Our target is a sugar fermentation stimulation protein homolog from Bacillota, and the sequence we are using may be just one domain of it. The site brings together helix ends, neighbouring loops and strands, and the C-terminal tail. The binder is a nanobody of 123 residues.

Here is the target: MRYGTVIPGRFVDRPNRFVAHVETAEGLQTVHVKNTGRCRELLLPGAAVYLERGTSPARKTAFDLIAVEKGERLINMDAQAPNKVFGEWVRGGGFLPGVMAVRPEFTYGESRLDFCLETPEGPCLVEVKGVTLEEGGAARFPDAPTERGVKHIRELQRAAEAGLGAVLFFVVQMEGIRSVAPNDETHPAFGAALREAAERGVRVCAWDCAVTPESIAIRRPVPVIL

And here is the starting nanobody: QVKLEESGGGSVQAGGSLRLSCAASGHISNILKVGWFRQVPGKEREGVARINSRAGGTWYADSVRDRFTISQDNAKNTVYLQMNSLKLEDTAIYYCTLLQLVSLVVNPNEDVWGQGTQVTVSS

Structure prediction before any mutation:
Amino acid sequence: MRYGTVIPGRFVDRPNRFVAHVETAEGLQTVHVKNTGRCRELLLPGAAVYLERGTSPARKTAFDLIAVEKGERLINMDAQAPNKVFGEWVRGGGFLPGVMAVRPEFTYGESRLDFCLETPEGPCLVEVKGVTLEEGGAARFPDAPTERGVKHIRELQRAAEAGLGAVLFFVVQMEGIRSVAPNDETHPAFGAALREAAERGVRVCAWDCAVTPESIAIRRPVPVIL
Amino acid sequence: QVKLEESGGGSVQAGGSLRLSCAASGHISNILKVGWFRQVPGKEREGVARINSRAGGTWYADSVRDRFTISQDNAKNTVYLQMNSLKLEDTAIYYCTLLQLVSLVVNPNEDVWGQGTQVTVSS
């Protein structure tokens, strides 16, 4: 996917999870943060950030904060990007061969999963998780406890047990990560649920992304360590 | 390494029955799913039936629902496809597949495929 008009800035502070203050060539801006996660390791004072200019006249903020530099790595932190890049990639023939339809926001049981893929071998349910937390090239998910994430894993497991295709797909929103693992320190229930789901027939995949200030796209598979 | 061996293929008249078998041998890990695919030459491969080895849930393609039955014998590491009321359009090469848990590292699941067995339905 590509962003519209993107400008650079320097992160000042984040008064709450919805907005940040960013110094730009157009002065100090109050911007929308497109990620409600903690992001403590990313949004540090003086960090180089990238802002997409909003186009809707109803907006109260002129910009969305979409990416941040961490060391030599550029990290996309747009929480909506993972589903968009996954959908684009699959519609372009990525992930699985012979996909006949891509159905976003698919209701299964009591949950809305990110996708149902119609394949020659039947329906394949997919839940997408965006990954922005890394340390030393090792990525982990989640960055905060997620009961919703655990519920989605359990729905995927029920689908797999019923004989459907079921996938948990990590979109690593940066390039060059050597592994993805569940963050057992932050949320041990997520890791436990994911391991059980894998033993019951849920596939667990991870791919990194090529990231620029103006774009993000699926790039290469990344090892998953459960 | 795991080897899959299909048997039970052959020729049958329309309305007849066949039973395909798929035996797994070698270094078998934790089997998660077993299934059958078929391919008509010049066409894309399509799924026929699957069974979840742990929970027993089944899936069937609409074209075979109520005519075909997948089952498994875990003691023999064998899966079966009972094909009843066979039609001309069921003529294809039938492949068995399995999905197993190999490790908890990088693509912990492994898809294994058999070499295929021919099923021919005539009028």

Residues are numbered sequentially along each chain, with no antibody numbering scheme. Every structure and binding effect you will meet is computed, and none is measured. Each variant is built on the best design so far, which we call the parent.

We begin with D111E, in the binder's CDR3, where the aspartate forms a salt bridge with the target's R203. If we apply this mutation, predicted binding goes up. Yet the glutamate gives up that salt bridge and sits near the target's E121, a like charge. The contacts don't explain the gain, but E111 is carried forward.

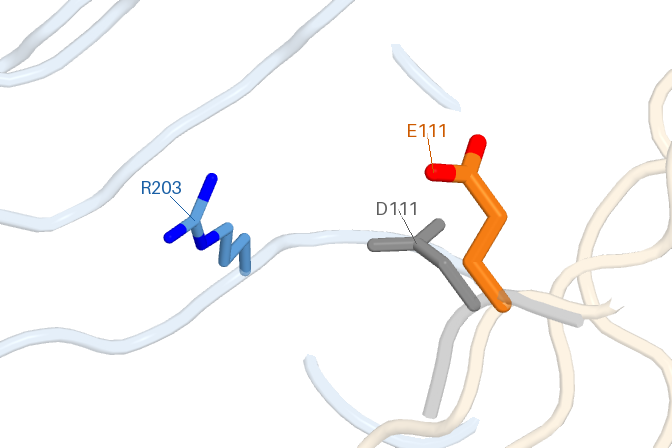
The D111E mutation with target R203, the old side chain in gray, the new one in orange and the target in blue. Each close-up shows one of several predicted models, with close polar atoms joined by dashes; the text goes by what most predictions agree on, which may be fewer bonds.

Now take N52S, in CDR2. The asparagine hydrogen bonds to the backbone of the target's A160 and R200, and rests against E161. Note that this mutation weakens predicted affinity. Serine still touches E161 but loses the hydrogen bonds, probably because it is too short to span the gap between those helix ends. We keep N52.

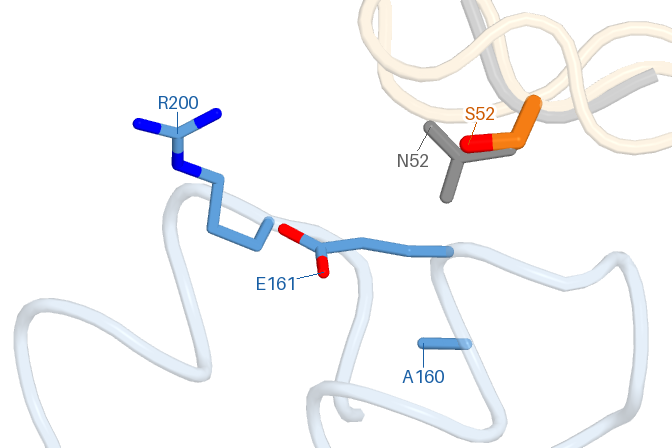
The N52S mutation with target A160, E161 and R200.

Nearby in CDR2 is G57A. The glycine makes a backbone-to-backbone hydrogen bond with the target's E161. For this variant, predicted affinity falls far below the parent's. No reliable bound arrangement emerges, so we cannot read new contacts. Perhaps the close approach leaves no room for a methyl group, or the loop needs a bend that only glycine makes easily. G57 stays.

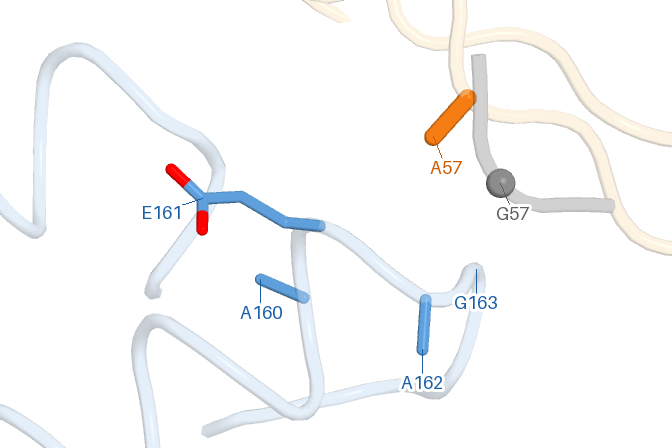
The G57A mutation with target A160, E161, A162 and G163.

With N52P we return to the asparagine that bonds to the target's A160 and R200. In this variant, predicted recognition is far poorer than in the parent, and the binder's placement is uncertain. Like serine, proline presumably cannot supply those hydrogen bonds, and its ring may also distort CDR2. Again we keep N52.

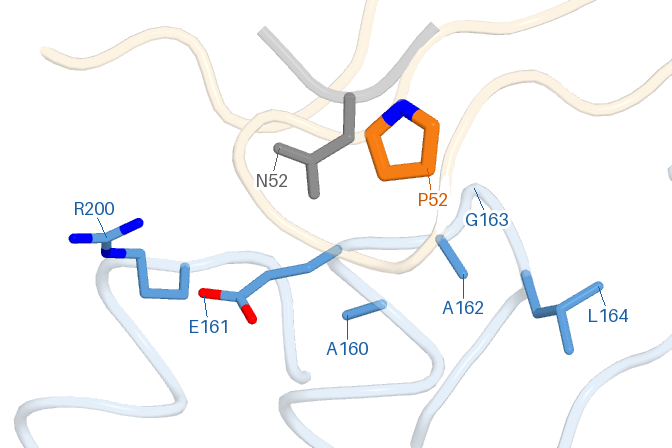
The N52P variant laid onto the parent's pose, with target A160 through L164 and R200.

Next comes R54K, also in CDR2, where the arginine lies against the target's R200, positive charge beside positive charge. The affinity prediction here is an improvement over the parent. Lysine still leans on R200, but the close approach of the charges is gone. It likely keeps the useful packing while easing repulsion, and K54 joins the parent.

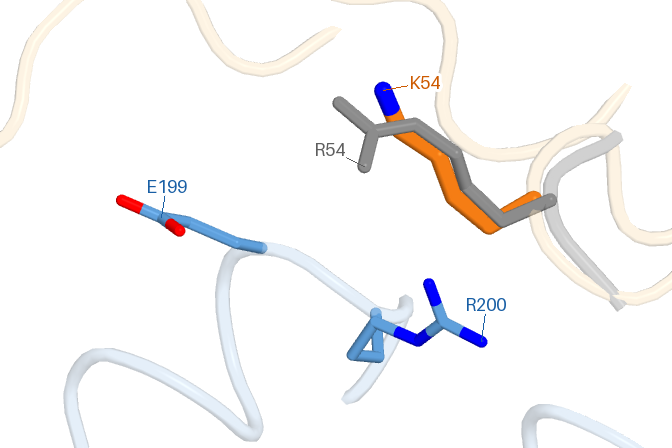
The R54K mutation with target E199 and R200.

Over in CDR3 we have N109F, at an asparagine that only grazes the target's R203 and V204. If we make this mutation, predicted binding drops steeply, and the complex has no trustworthy pose. The old contacts say little about why. A bulky ring may not fit, or the asparagine may help shape the loop. N109 stays.

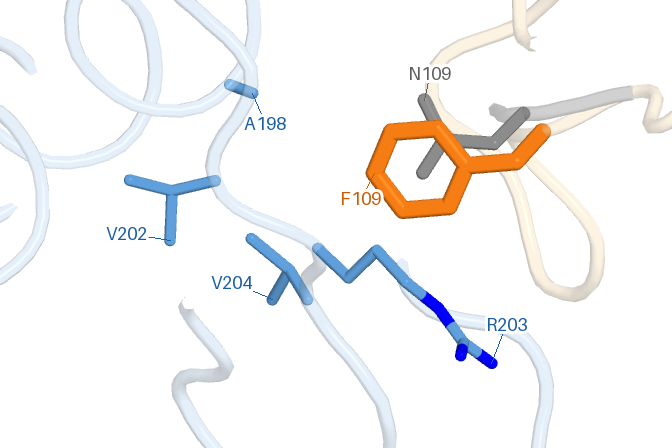
The N109F variant laid onto the parent's pose, with target A198, V202, R203 and V204.

In the same loop is N107Y, where the asparagine just brushes the target's V224. This mutation, you will note, greatly improves predicted affinity. The tyrosine packs against P223, and aromatic rings generally make good partners for proline. Elsewhere, the binder's V106 gains a backbone hydrogen bond with V224 and contact with L226, while its K33 forms a salt bridge with E121. The ring may therefore help seat the whole binder. We carry Y107 forward.

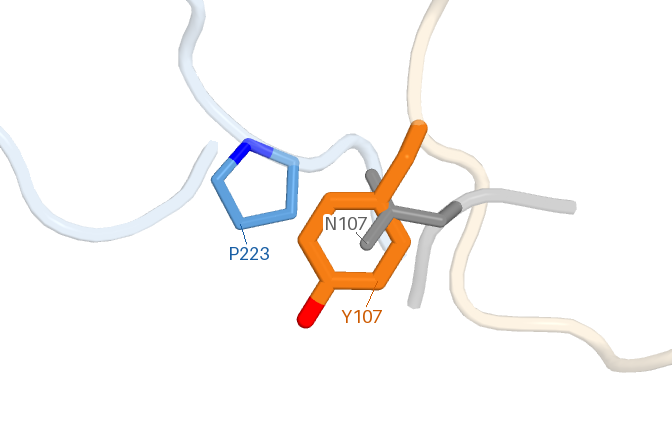
The N107Y mutation with target P223.

Next door is V106N, at the valine that now bonds to the target's V224 backbone and touches L226. For this variant, predicted affinity stays about level with the parent. The asparagine only skims P223, V224 and I225. The binder's Y107 leaves P223, settling against A198 and V204 and bonding to the V202 backbone, while its R50 loses packing and a salt bridge with E121. The new contacts seem to offset the lost ones, and the parent keeps V106.

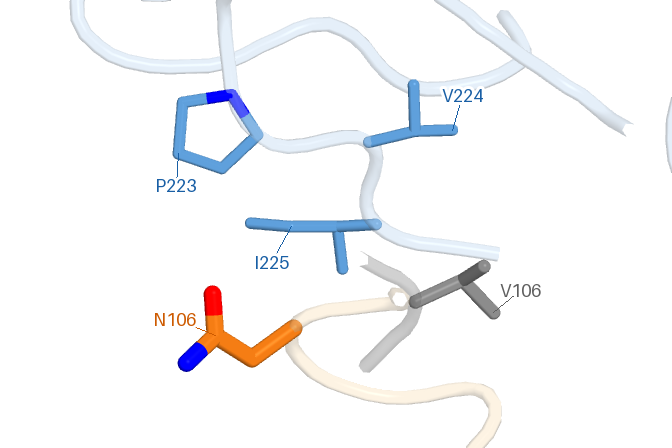
The V106N mutation, with the old binder laid onto the new pose beside target P223, V224 and I225.

We move to CDR1 for L32M. The leucine sits against the target's E199 and G201. In this variant, predicted recognition is much poorer than in the parent. Methionine touches G201 but not E199, and the binder's R50 no longer packs against E121. Both side chains are hydrophobic, so leucine's branched shape is probably what suits this spot. L32 stays.

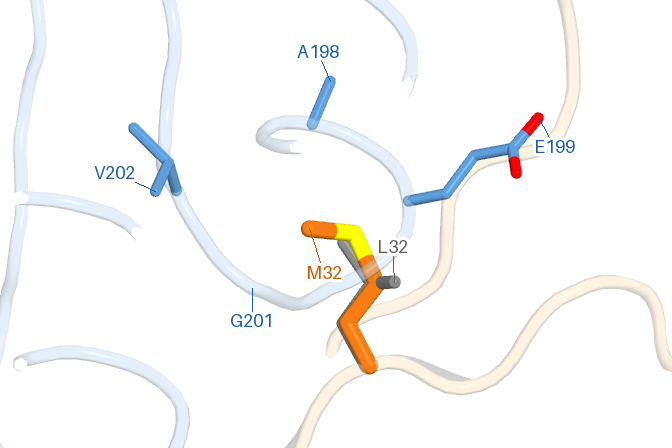
The L32M mutation with target A198, E199, G201 and V202.

Consider L99R, in CDR3, where the leucine rests on the target's R203. The prediction for affinity is a gain over the parent. Arginine keeps that packing and adds a hydrogen bond to the backbone of G201. It also brings positive charge close to R203, but the new bond apparently outweighs the repulsion. R99 is carried forward.

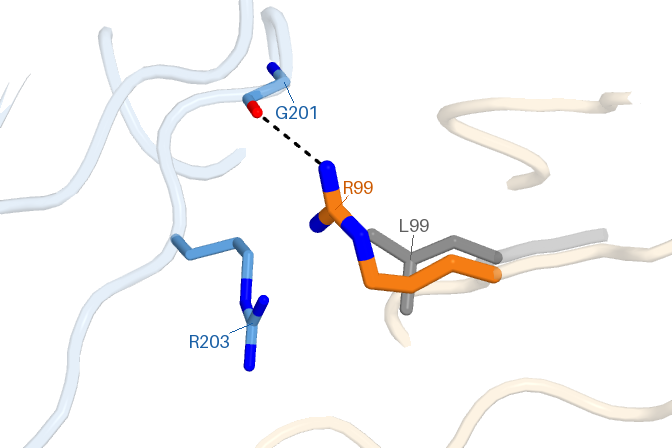
The L99R mutation with target G201 and R203.

Back in CDR2 we have R50G. This arginine hydrogen bonds to the backbone of the target's E121 and G163, and packs against E121 and L164. If we apply the mutation, predicted binding stays roughly flat. Glycine makes no lasting contact, and the binder's K33 loses its salt bridge with E121. However, its E111 gains one with R203, and its N52 comes to rest on E161, which may compensate. The parent retains R50.

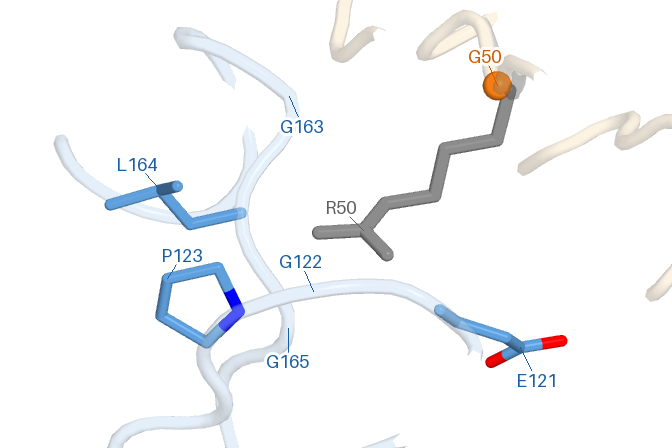
The R50G mutation with target E121 through P123 and G163 through G165.

Further along CDR2 is A55L, where the alanine touches the target's E161. Note that this mutation sharply weakens predicted affinity. Leucine still touches E161, and the binder's N52 now does too, so the contacts alone don't account for the loss. A large greasy side chain may sit badly against this charged helix surface. We keep A55.

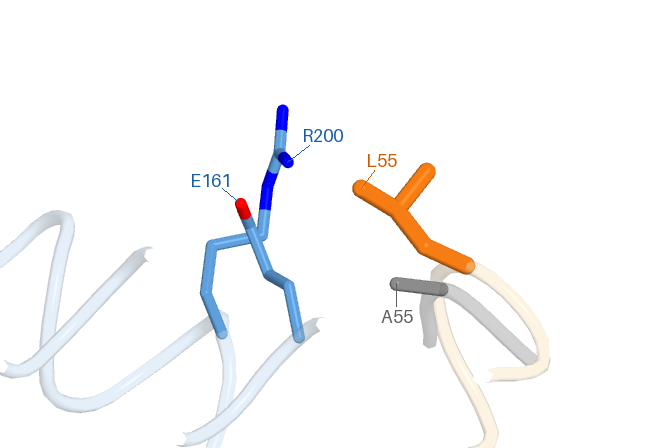
The A55L mutation with target E161 and R200.

Now Y107F, at the CDR3 tyrosine lying on the target's P223. For this variant, predicted affinity is about the same as the parent's. Phenylalanine packs on P223 too, which suggests that the ring supplies the advantage over asparagine and the hydroxyl adds little. Y107 remains.

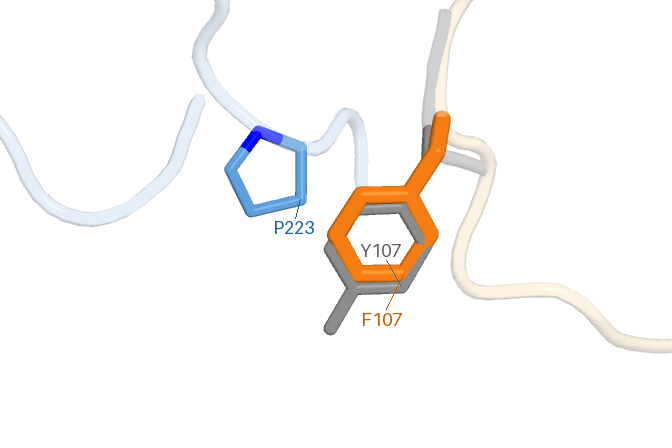
The Y107F mutation with target P223.

Also in CDR3 is L104K, where the leucine makes a backbone-to-backbone hydrogen bond with the target's L226. In this variant, predicted recognition roughly equals the parent's. Lysine makes the same bond, so the main chain probably does the work here. The parent keeps L104.

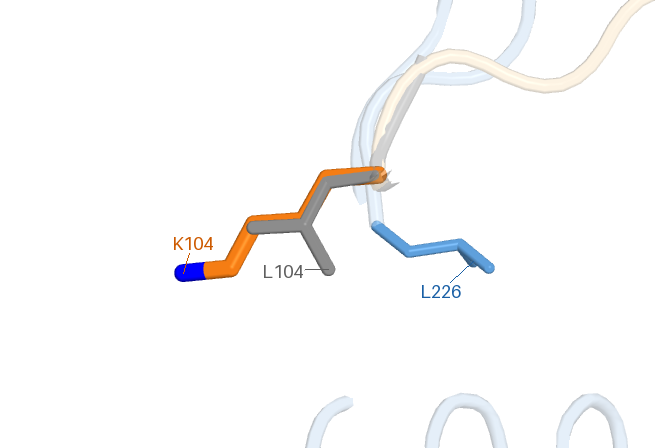
The L104K mutation with target L226.

The best design overall carries D111E, R54K, N107Y and L99R. It is predicted to bind far better than the starting nanobody, and its modelled interface is a confident one.

Here is its sequence: QVKLEESGGGSVQAGGSLRLSCAASGHISNILKVGWFRQVPGKEREGVARINSKAGGTWYADSVRDRFTISQDNAKNTVYLQMNSLKLEDTAIYYCTLRQLVSLVVYPNEEVWGQGTQVTVSS

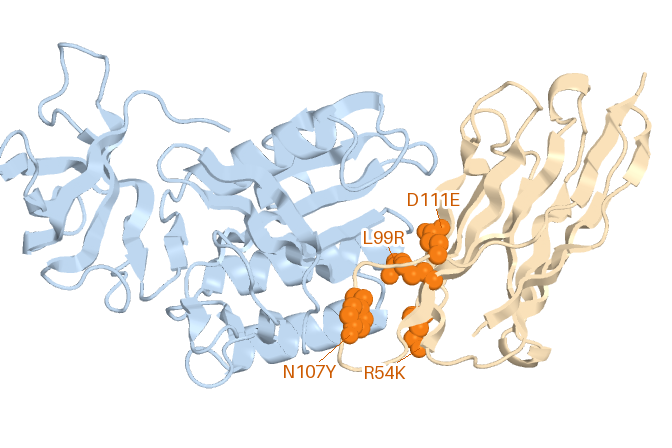
The whole final complex, with the target in pale blue, the binder in pale orange and the side chains that differ from the start as orange spheres.

So what does this target want from a binder? At its helix ends, the predictions favor a close fit from CDR2 and CDR1. That means asparagine at binder position 52 to reach the backbone of A160 and R200, small residues at 55 and 57 beside E161, and leucine at 32 against E199 and G201. At the target's tail they favor an aromatic ring at 107, tyrosine or phenylalanine, lying on P223.

Charge has to be judged site by site. The predictions prefer lysine to arginine at binder position 54 beside R200, yet favor arginine at 99, where it can bond to G201 despite the nearby R203. They also prefer glutamate to aspartate at 111, for reasons that remain unclear. Positions 50, 104 and 106 tolerate the changes tried, though at 50 and 106 other contacts shift in response. What the predictions advise against is added bulk at 55, 57 or 109, methionine at 32, and losing the hydrogen bonds at 52.